The target is the protein required for attachment to host cells, from Rhodanobacteraceae.

Target sequence: MSNTWILVADAARARLFELTRKGADPAEIACYSYPEGRSPGREQDHGRLPRVQESNSPSRHAIEPRTSLRDKHAHRFADTLSAVVQQGRQDGCYDKLILMGPPRFLGVLHDSLDEQTAARVVGEVRNDLLTLTPAQLRTHLPA

Starting minibinder sequence: MPEIRQKLDRSYIFFVNLRGRPFEVHALRSEEGVVLPRADMRGAEPEDSIRVIRKAERIVREYFR

Predicted starting complex, target first:
Amino acid sequence: MSNTWILVADAARARLFELTRKGADPAEIACYSYPEGRSPGREQDHGRLPRVQESNSPSRHAIEPRTSLRDKHAHRFADTLSAVVQQGRQDGCYDKLILMGPPRFLGVLHDSLDEQTAARVVGEVRNDLLTLTPAQLRTHLPA
Amino acid sequence: MPEIRQKLDRSYIFFVNLRGRPFEVHALRSEEGVVLPRADMRGAEPEDSIRVIRKAERIVREYFR
Repeated sequence: MSNTWILVADAARARLFELTRKGADPAEIACYSYPEGRSPGREQDHGRLPRVQESNSPSRHAIEPRTSLRDKHAHRFADTLSAVVQQGRQDGCYDKLILMGPPRFLGVLHDSLDEQTAARVVGEVRNDLLTLTPAQLRTHLPA
Repeated sequence: MPEIRQKLDRSYIFFVNLRGRPFEVHALRSEEGVVLPRADMRGAEPEDSIRVIRKAERIVREYFR
């Protein structure tokens, strides 16, 4: 069986597609959301103030970066998505995996995969393609 | 508001209707209380996923307030 799964994702939403024949349009089989991952990092990152004050205070480097909360949300969503594709591999649902999304999120997602699932990744498209139709998605697949 | 059933600890299931078709949604609540809906899209029209997942997001937000 020569099935390809295509996971199109960012830190807040994902769409999962199956492609059973090269040249056909991928079929969407699931979609996911992480609504809390859309919390404004601005509200939690808050501080335009630290830039003004950091020039003379080395001890301020000990303050945990506000982006660590956004990173924690991204890791939680990536863990959820990695579990999905890992289960699909274990169930024999696909031979090949393609990942699409913003580079930073793909990095988090790839780090979350086990070695056997990571070995199934045959392509990555480092763009946010969540709004594309199946036909448009097909044109971005690796050769 | 659809019926929401707790399937396991932190795991919930409900249906979203769109154009007369029910879509099964599974929602997992993390230890921090964040709820992550997943909609089954098999056999759906290409444009359905956005509508289904946005409806699911509203339901989750209202139920787990």

No lab measurement is involved: every structure and every outcome below is a computational prediction.

## Variant 1: R38E and I53V

The R38E/I53V variant is predicted to bind the target far worse than the starting design, which remains the incumbent, the best design so far. In the incumbent, binder Arg38 on strand 4 lies against target Tyr32 and hydrogen-bonds to it, while binder Ile53 on helix 1 covers target Cys31, Tyr32 and Ser33. The variant cannot be placed reliably on the target. Either the charge reversal or the shorter hydrophobic side chain could be responsible.

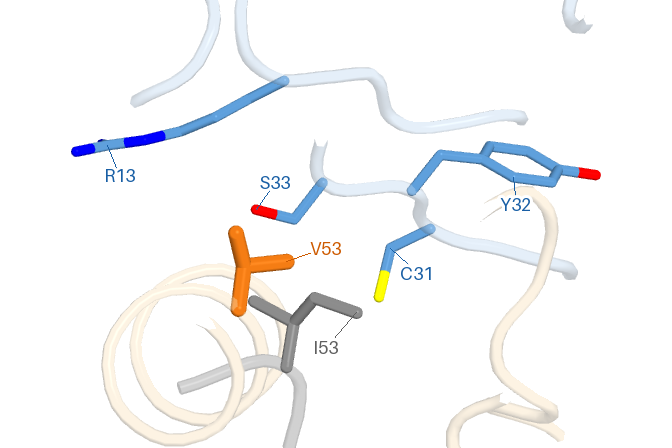
Binder mutation I53V, with the old side chain in gray, the new one in orange, and target Arg13, Cys31, Tyr32 and Ser33 in blue. Dashes in these pictures mark polar contacts in a single prediction; the text goes by what most predictions agree on, which may be fewer bonds.

## Variant 2: D40E

D40E appears to compromise predicted binding severely and is dropped. Binder Asp40, on strand 4, only grazes target Ile29, and glutamate keeps the charge while adding one methylene group. Even so, the variant has no dependable binding mode, a result the contacts do not explain.

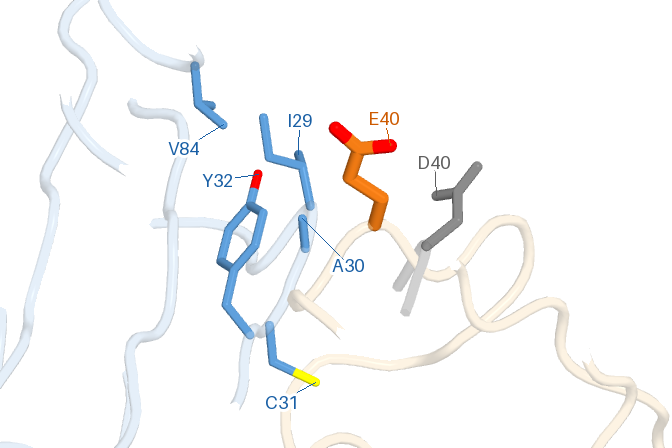
Binder mutation D40E, overlaid on the incumbent's pose, near target Ile29, Ala30, Cys31 and Tyr32.

## Variant 3: L36F, M41E and E57Q

For L36F, M41E and E57Q together, the computed verdict is strongly destabilizing for binding, and the incumbent stands. Binder Leu36 on strand 4 rests against target Tyr34, Phe77 and Thr80. Binder Met41, in a loop, lies along target Glu28 to Cys31 and shares a backbone hydrogen bond with Ile29. Binder Glu57 on helix 1 forms a salt bridge with target Arg13 and a hydrogen bond with Ser33.

The variant's placement is uncertain. Added bulk at position 36, a negative charge near target Glu28 and removal of the salt bridge are all plausible costs that cannot be separated here.

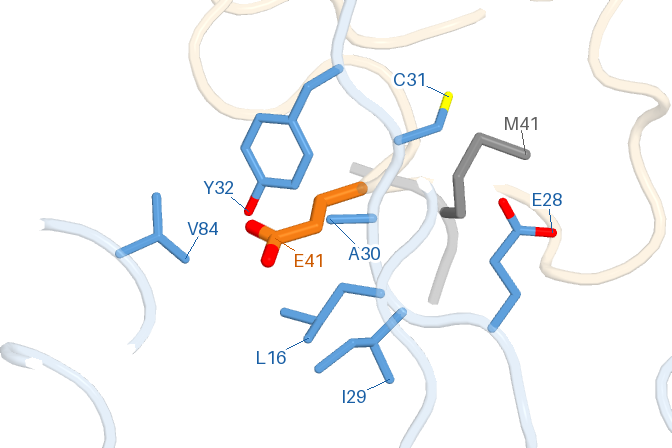
Binder mutation M41E, overlaid on the incumbent's pose, with target Glu28, Ile29, Ala30 and Cys31.

## Variant 4: E32R

Versus the incumbent, the E32R variant is expected to be the weaker binder, and it is not kept. Binder Glu32 sits in a loop and forms a salt bridge with target Arg76. No trustworthy complex emerges for the variant, but arginine would put like charges together, a likely reason for the decline.

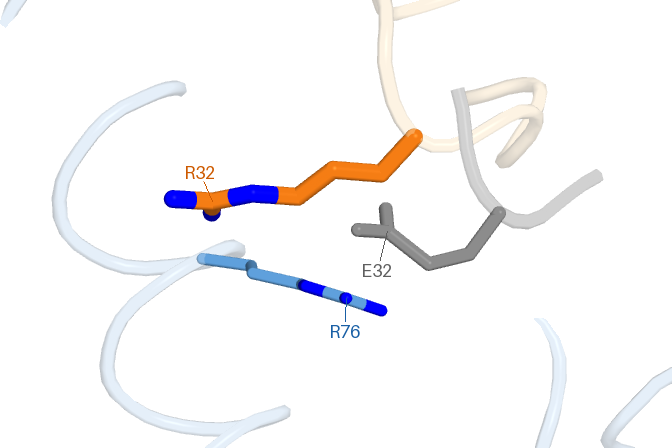
Binder mutation E32R beside target Arg76.

## Variant 5: L36W and I53W

The L36W/I53W variant is modelled as binding the target worse, so the incumbent is retained. Binder Leu36 meets target Tyr34, Phe77 and Thr80, and binder Ile53 meets target Cys31 to Ser33. With tryptophan at both positions, the binder's location is unresolved. One or both sites may lack room for an indole ring.

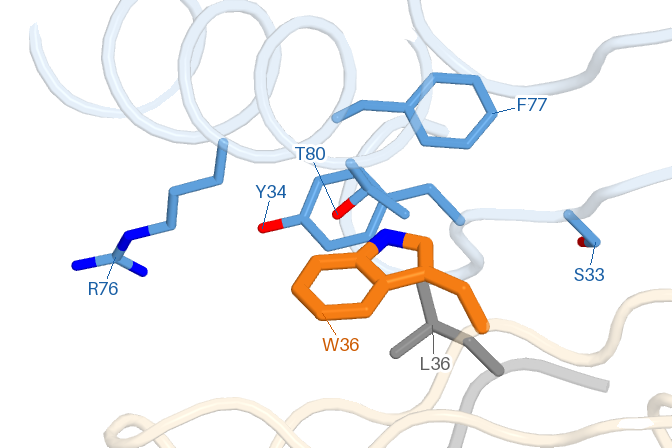
Binder mutation L36W among target Tyr34, Arg76, Phe77 and Thr80.

## Variant 6: I53H

I53H appears to weaken predicted binding sharply and is discarded. It replaces the binder's aliphatic contact with target Cys31, Tyr32 and Ser33 by a flat, polar ring. The new contacts cannot be assigned with confidence, but the result suggests that this patch prefers a nonpolar, branched side chain.

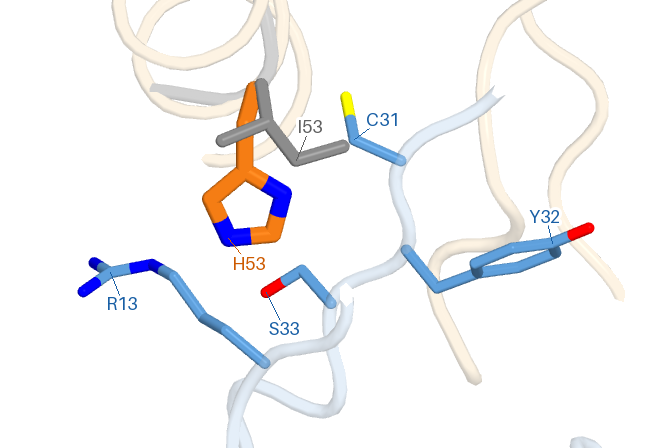
Binder mutation I53H, overlaid on the incumbent's pose, with target Arg13, Cys31, Tyr32 and Ser33.

## Variant 7: D40W

For D40W, the predicted verdict is strongly destabilizing for binding, and binder Asp40 stays. Its glancing contact with target Ile29 again offers no explanation, and the variant finds no settled position. Since two very different replacements both fare badly, aspartate may support the binder's own conformation at the end of strand 4.

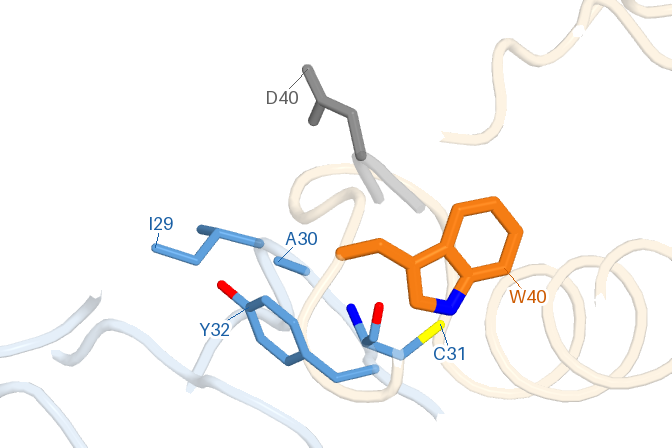
Binder mutation D40W, overlaid on the incumbent's pose, near target Ile29, Ala30, Cys31 and Tyr32.

## Variant 8: R38M and M41W

Against the incumbent, the R38M/M41W variant is predicted to be much the weaker binder and is set aside. Methionine cannot reproduce the hydrogen bond from binder Arg38 to target Tyr32, and a rigid tryptophan may not follow target Glu28 to Cys31 as the flexible binder Met41 does. The modelled complex is too uncertain to show either effect, and this pair alone does not reveal which mutation matters.

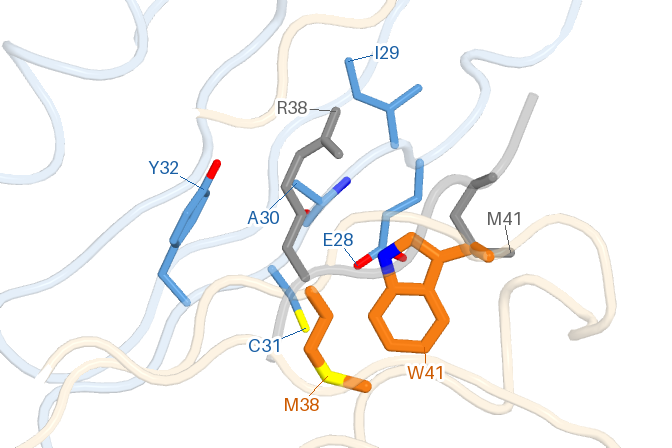
Binder mutations M41W and R38M along target Glu28, Ile29, Ala30, Cys31 and Tyr32.

## Variant 9: V34E

The V34E variant is predicted to bind the target far better and becomes the incumbent. Binder Val34, on strand 4, simply rests against target Tyr34 and Glu36. Glutamate keeps those contacts while adding a hydrogen bond to target Tyr34 and a salt bridge with target Arg76. The gain probably arises because the longer, charged side chain engages polar partners that valine cannot.

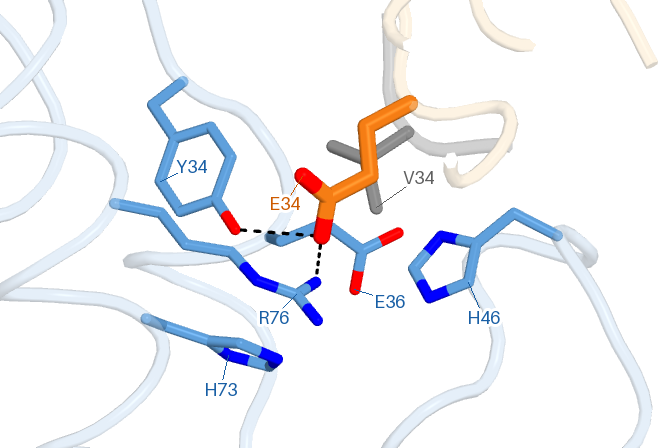
Binder mutation V34E with target Tyr34, Glu36, His73 and Arg76.

## Variant 10: I53L

I53L appears to boost predicted binding and is carried forward with V34E. Like isoleucine, binder Leu53 covers target Cys31, Tyr32 and Ser33, but it also reaches target Arg13. Leucine branches farther from the backbone and generally suits helices better, so fit and helix stability may both contribute. The improvement comes despite loss of the hydrogen bond between binder Arg38 and target Tyr32.

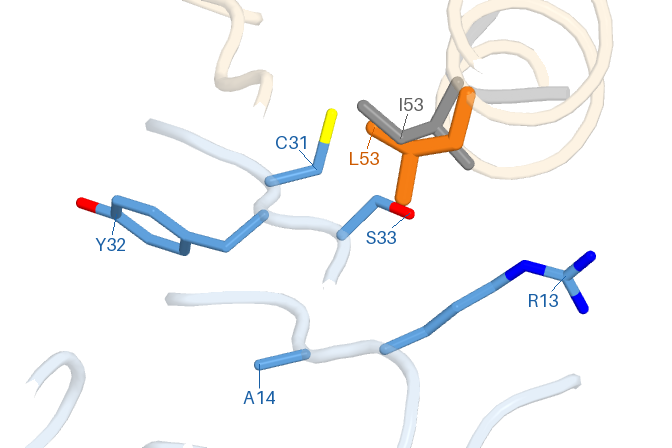
Binder mutation I53L with target Arg13, Cys31, Tyr32 and Ser33.

## Variant 11: I50Y

The computed verdict on I50Y is strongly destabilizing for binding, leaving the incumbent in place. Binder Ile50, on helix 1, sits against target Arg15, whereas tyrosine gives up that contact and only brushes target Arg13. Binder Pro37 also loses contact with target Pro35, although binder Arg38 regains its hydrogen bond to target Tyr32. The aromatic ring probably cannot occupy the space that isoleucine fills.

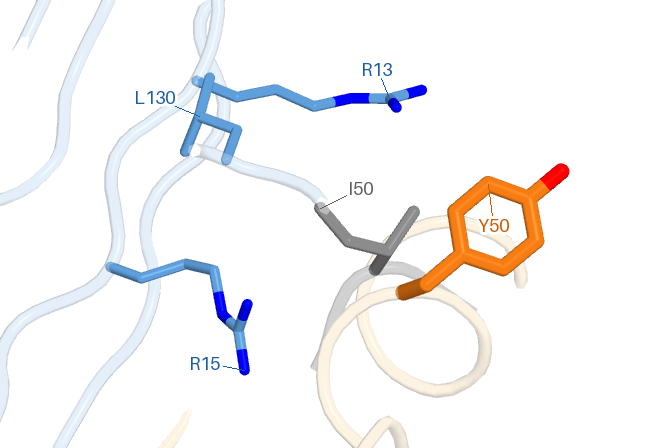
Binder mutation I50Y near target Arg13, Arg15 and Leu130.

## Variant 12: R42Y

Compared with the incumbent, the R42Y variant is expected to be the weaker binder and is not adopted. At this binder loop position, arginine and tyrosine both lie against target Ile29, so the contacts leave the difference unexplained. The lost positive charge may matter.

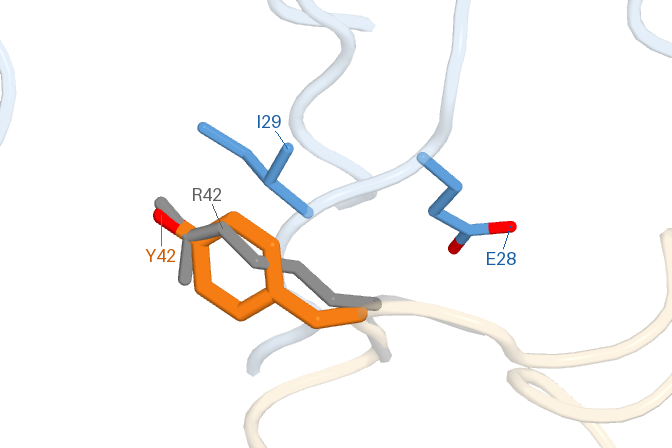
Binder mutation R42Y beside target Glu28 and Ile29.

## Variant 13: V35N, R38M and A39V

The V35N/R38M/A39V variant is computed to bind the target worse, and none of these strand 4 mutations is kept. Binder Val35 lightly touches target Pro35, while asparagine makes no consistent contact. Binder Met38 retains the contact with target Tyr32 and adds Ala30. Binder Val39 preserves the backbone hydrogen bond with target Cys31 and also presses against that residue.

Elsewhere, binder Leu28 and Leu36 gain contacts with target Tyr32 and Phe77, respectively, and binder Glu32 gains a salt bridge with target Arg76. Binder Glu34 and Ser49 lose their respective contacts with target Glu36 and Cys31. These mixed changes identify no single cause, although asparagine is generally less suited to a strand than valine.

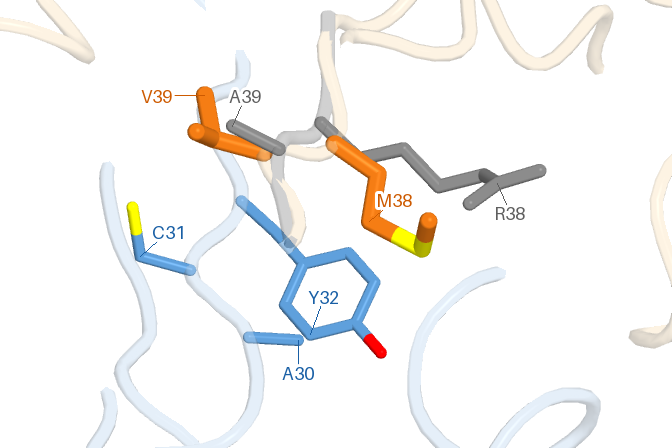
Binder mutations A39V and R38M with target Ala30, Cys31 and Tyr32.

## Variant 14: E47N and R54D

Together, E47N and R54D appear to strengthen predicted binding, and both enter the incumbent. Binder Glu47, in the loop before helix 1, only skims target Arg15 and Thr133. Asparagine hydrogen-bonds to target Arg15 and the backbone of Thr131, and settles against Thr133. Its amide can both donate and accept hydrogen bonds, whereas a carboxylate only accepts them.

On helix 1, binder Arg54 has marginal contact with the like-charged target Arg13, and aspartate turns this into a salt bridge. Binder Glu32 also gains a salt bridge with target Arg76, and binder Pro46 and Ile50 gain contacts with target Pro134 and Thr131, while binder Pro37 loses target Pro35. Both mutations look chemically favorable, but their separate contributions are unknown.

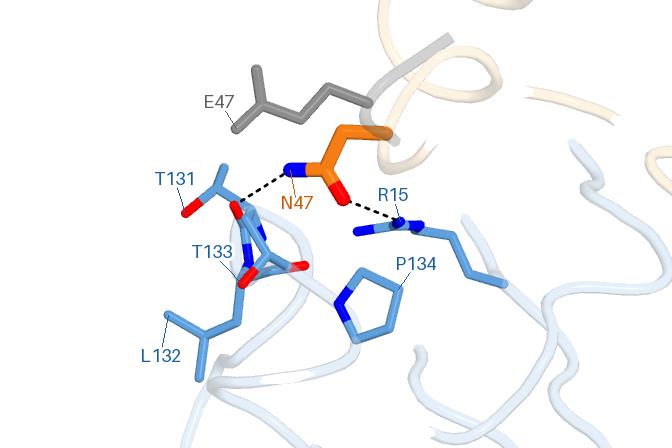
Binder mutation E47N with target Arg15, Thr131, Thr133 and Pro134.

## Variant 15: K7L, I13V and P37L

For K7L, I13V and P37L together, the predicted verdict is stabilizing for binding, and all three are carried forward. Binder positions 7 and 13, on strands 1 and 2, have no persistent target contact before or after. On strand 4, binder Leu37 keeps proline's contact and backbone hydrogen bond with target Ser33. Nearby, binder Glu34 gains a hydrogen bond to target His73, and binder Leu36 trades target Tyr34 for Phe77. Replacing proline may relax the strand, or the other mutations may improve the fold; none is tested alone.

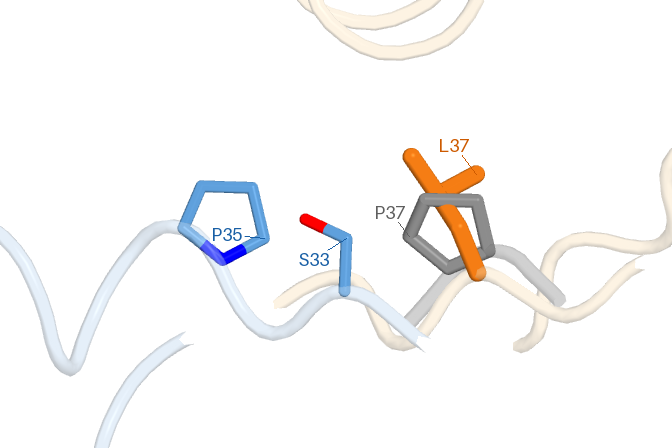
Binder mutation P37L beside target Ser33 and Pro35.

## Variant 16: A39V

Versus the incumbent, the A39V variant is predicted to be about an equally good binder, so binder Ala39 stays. Valine keeps the backbone hydrogen bond with target Cys31 and adds close contact with the same residue, to no evident benefit. The backbone is probably what matters most at this position.

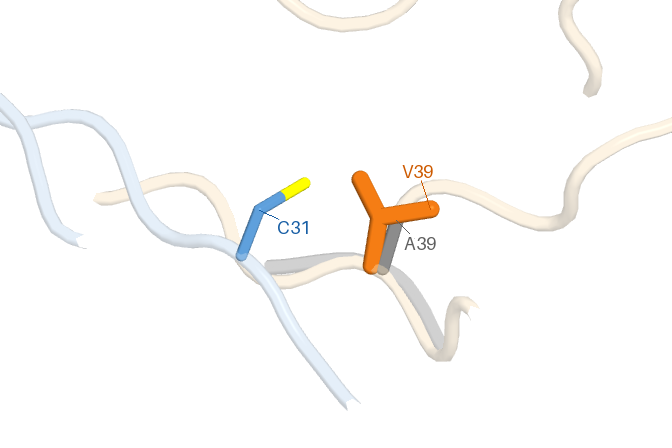
Binder mutation A39V beside target Cys31.

## Variant 17: R38M

The R38M variant is modelled as binding the target about as well, and the incumbent is unchanged. Both binder side chains lie against target Tyr32, suggesting that a long chain suffices without a positive charge. In hindsight, suspicion falls on M41W in variant 8 and, with A39V also neutral, on V35N in variant 13. Both inferences are tentative because those variants derive from different incumbents.

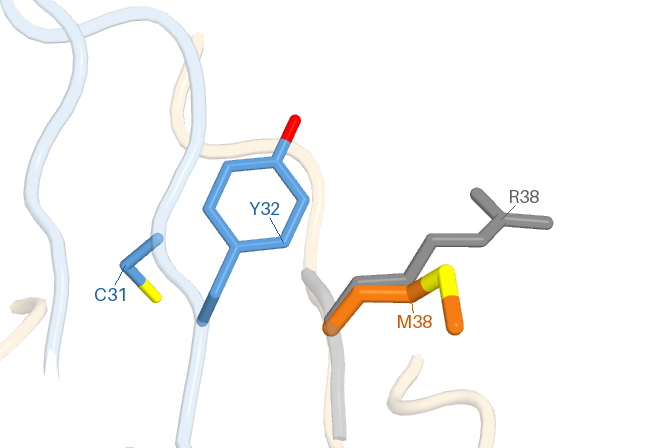
Binder mutation R38M with target Cys31 and Tyr32.

## Final design and target preferences

The best design overall is variant 15, which carries K7L, I13V, V34E, P37L, E47N, I53L and R54D. It is predicted to bind far better than the starting design, and its interface is modelled with confidence.

Final sequence: MPEIRQLLDRSYVFFVNLRGRPFEVHALRSEEGEVLLRADMRGAEPNDSIRVLDKAERIVREYFR

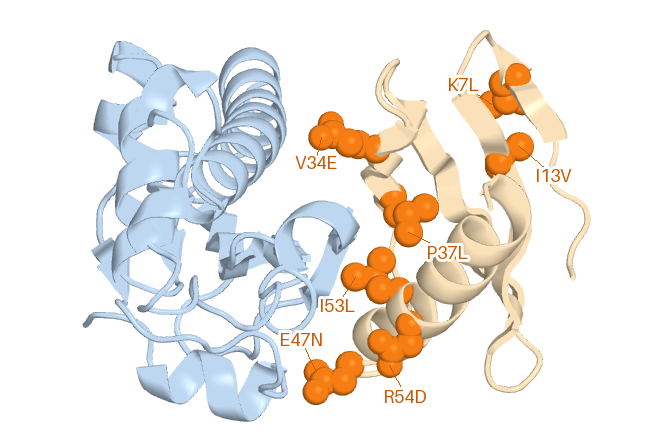
The whole final complex, with the target in pale blue, the binder in pale orange and the side chains that differ from the start as orange spheres.

The predictions favor a binder that pairs its backbone with the target strand running from Ile29 to Ser33. Binder positions 37, 39 and 41 provide these hydrogen bonds, to target Ser33, Cys31 and Ile29, respectively. Nonpolar side chains of moderate size surround this pairing: binder Leu36 against target Phe77 and Thr80, binder Met41 along target Glu28 to Cys31, binder Ile50 against target Thr131, and binder Leu53 over target Arg13 and Cys31 to Ser33. Binder position 38 accepts arginine or methionine, and position 39 alanine or valine.

Around this core, the predictions favor acidic and polar partners for the target's arginines. The clearest case is binder Glu34, which engages target Arg76, Tyr34 and His73. Binder Asp54 and Glu57 pair with target Arg13, and Glu57 also reaches target Arg38, while binder Asn47 and Ser49 hydrogen-bond to target Arg15. The charges are reversed at binder Arg42, which forms a salt bridge with target Glu18 in the final complex.

Among single binder mutations, the predictions disfavor arginine at position 32, glutamate or tryptophan in place of Asp40, tyrosine at 42 or 50, and histidine at 53. Aromatic residues at 36, asparagine at 35, glutamate at 38, replacement of Met41 or Glu57, and valine or tryptophan at 53 also warrant caution, although that evidence comes only from combined mutations.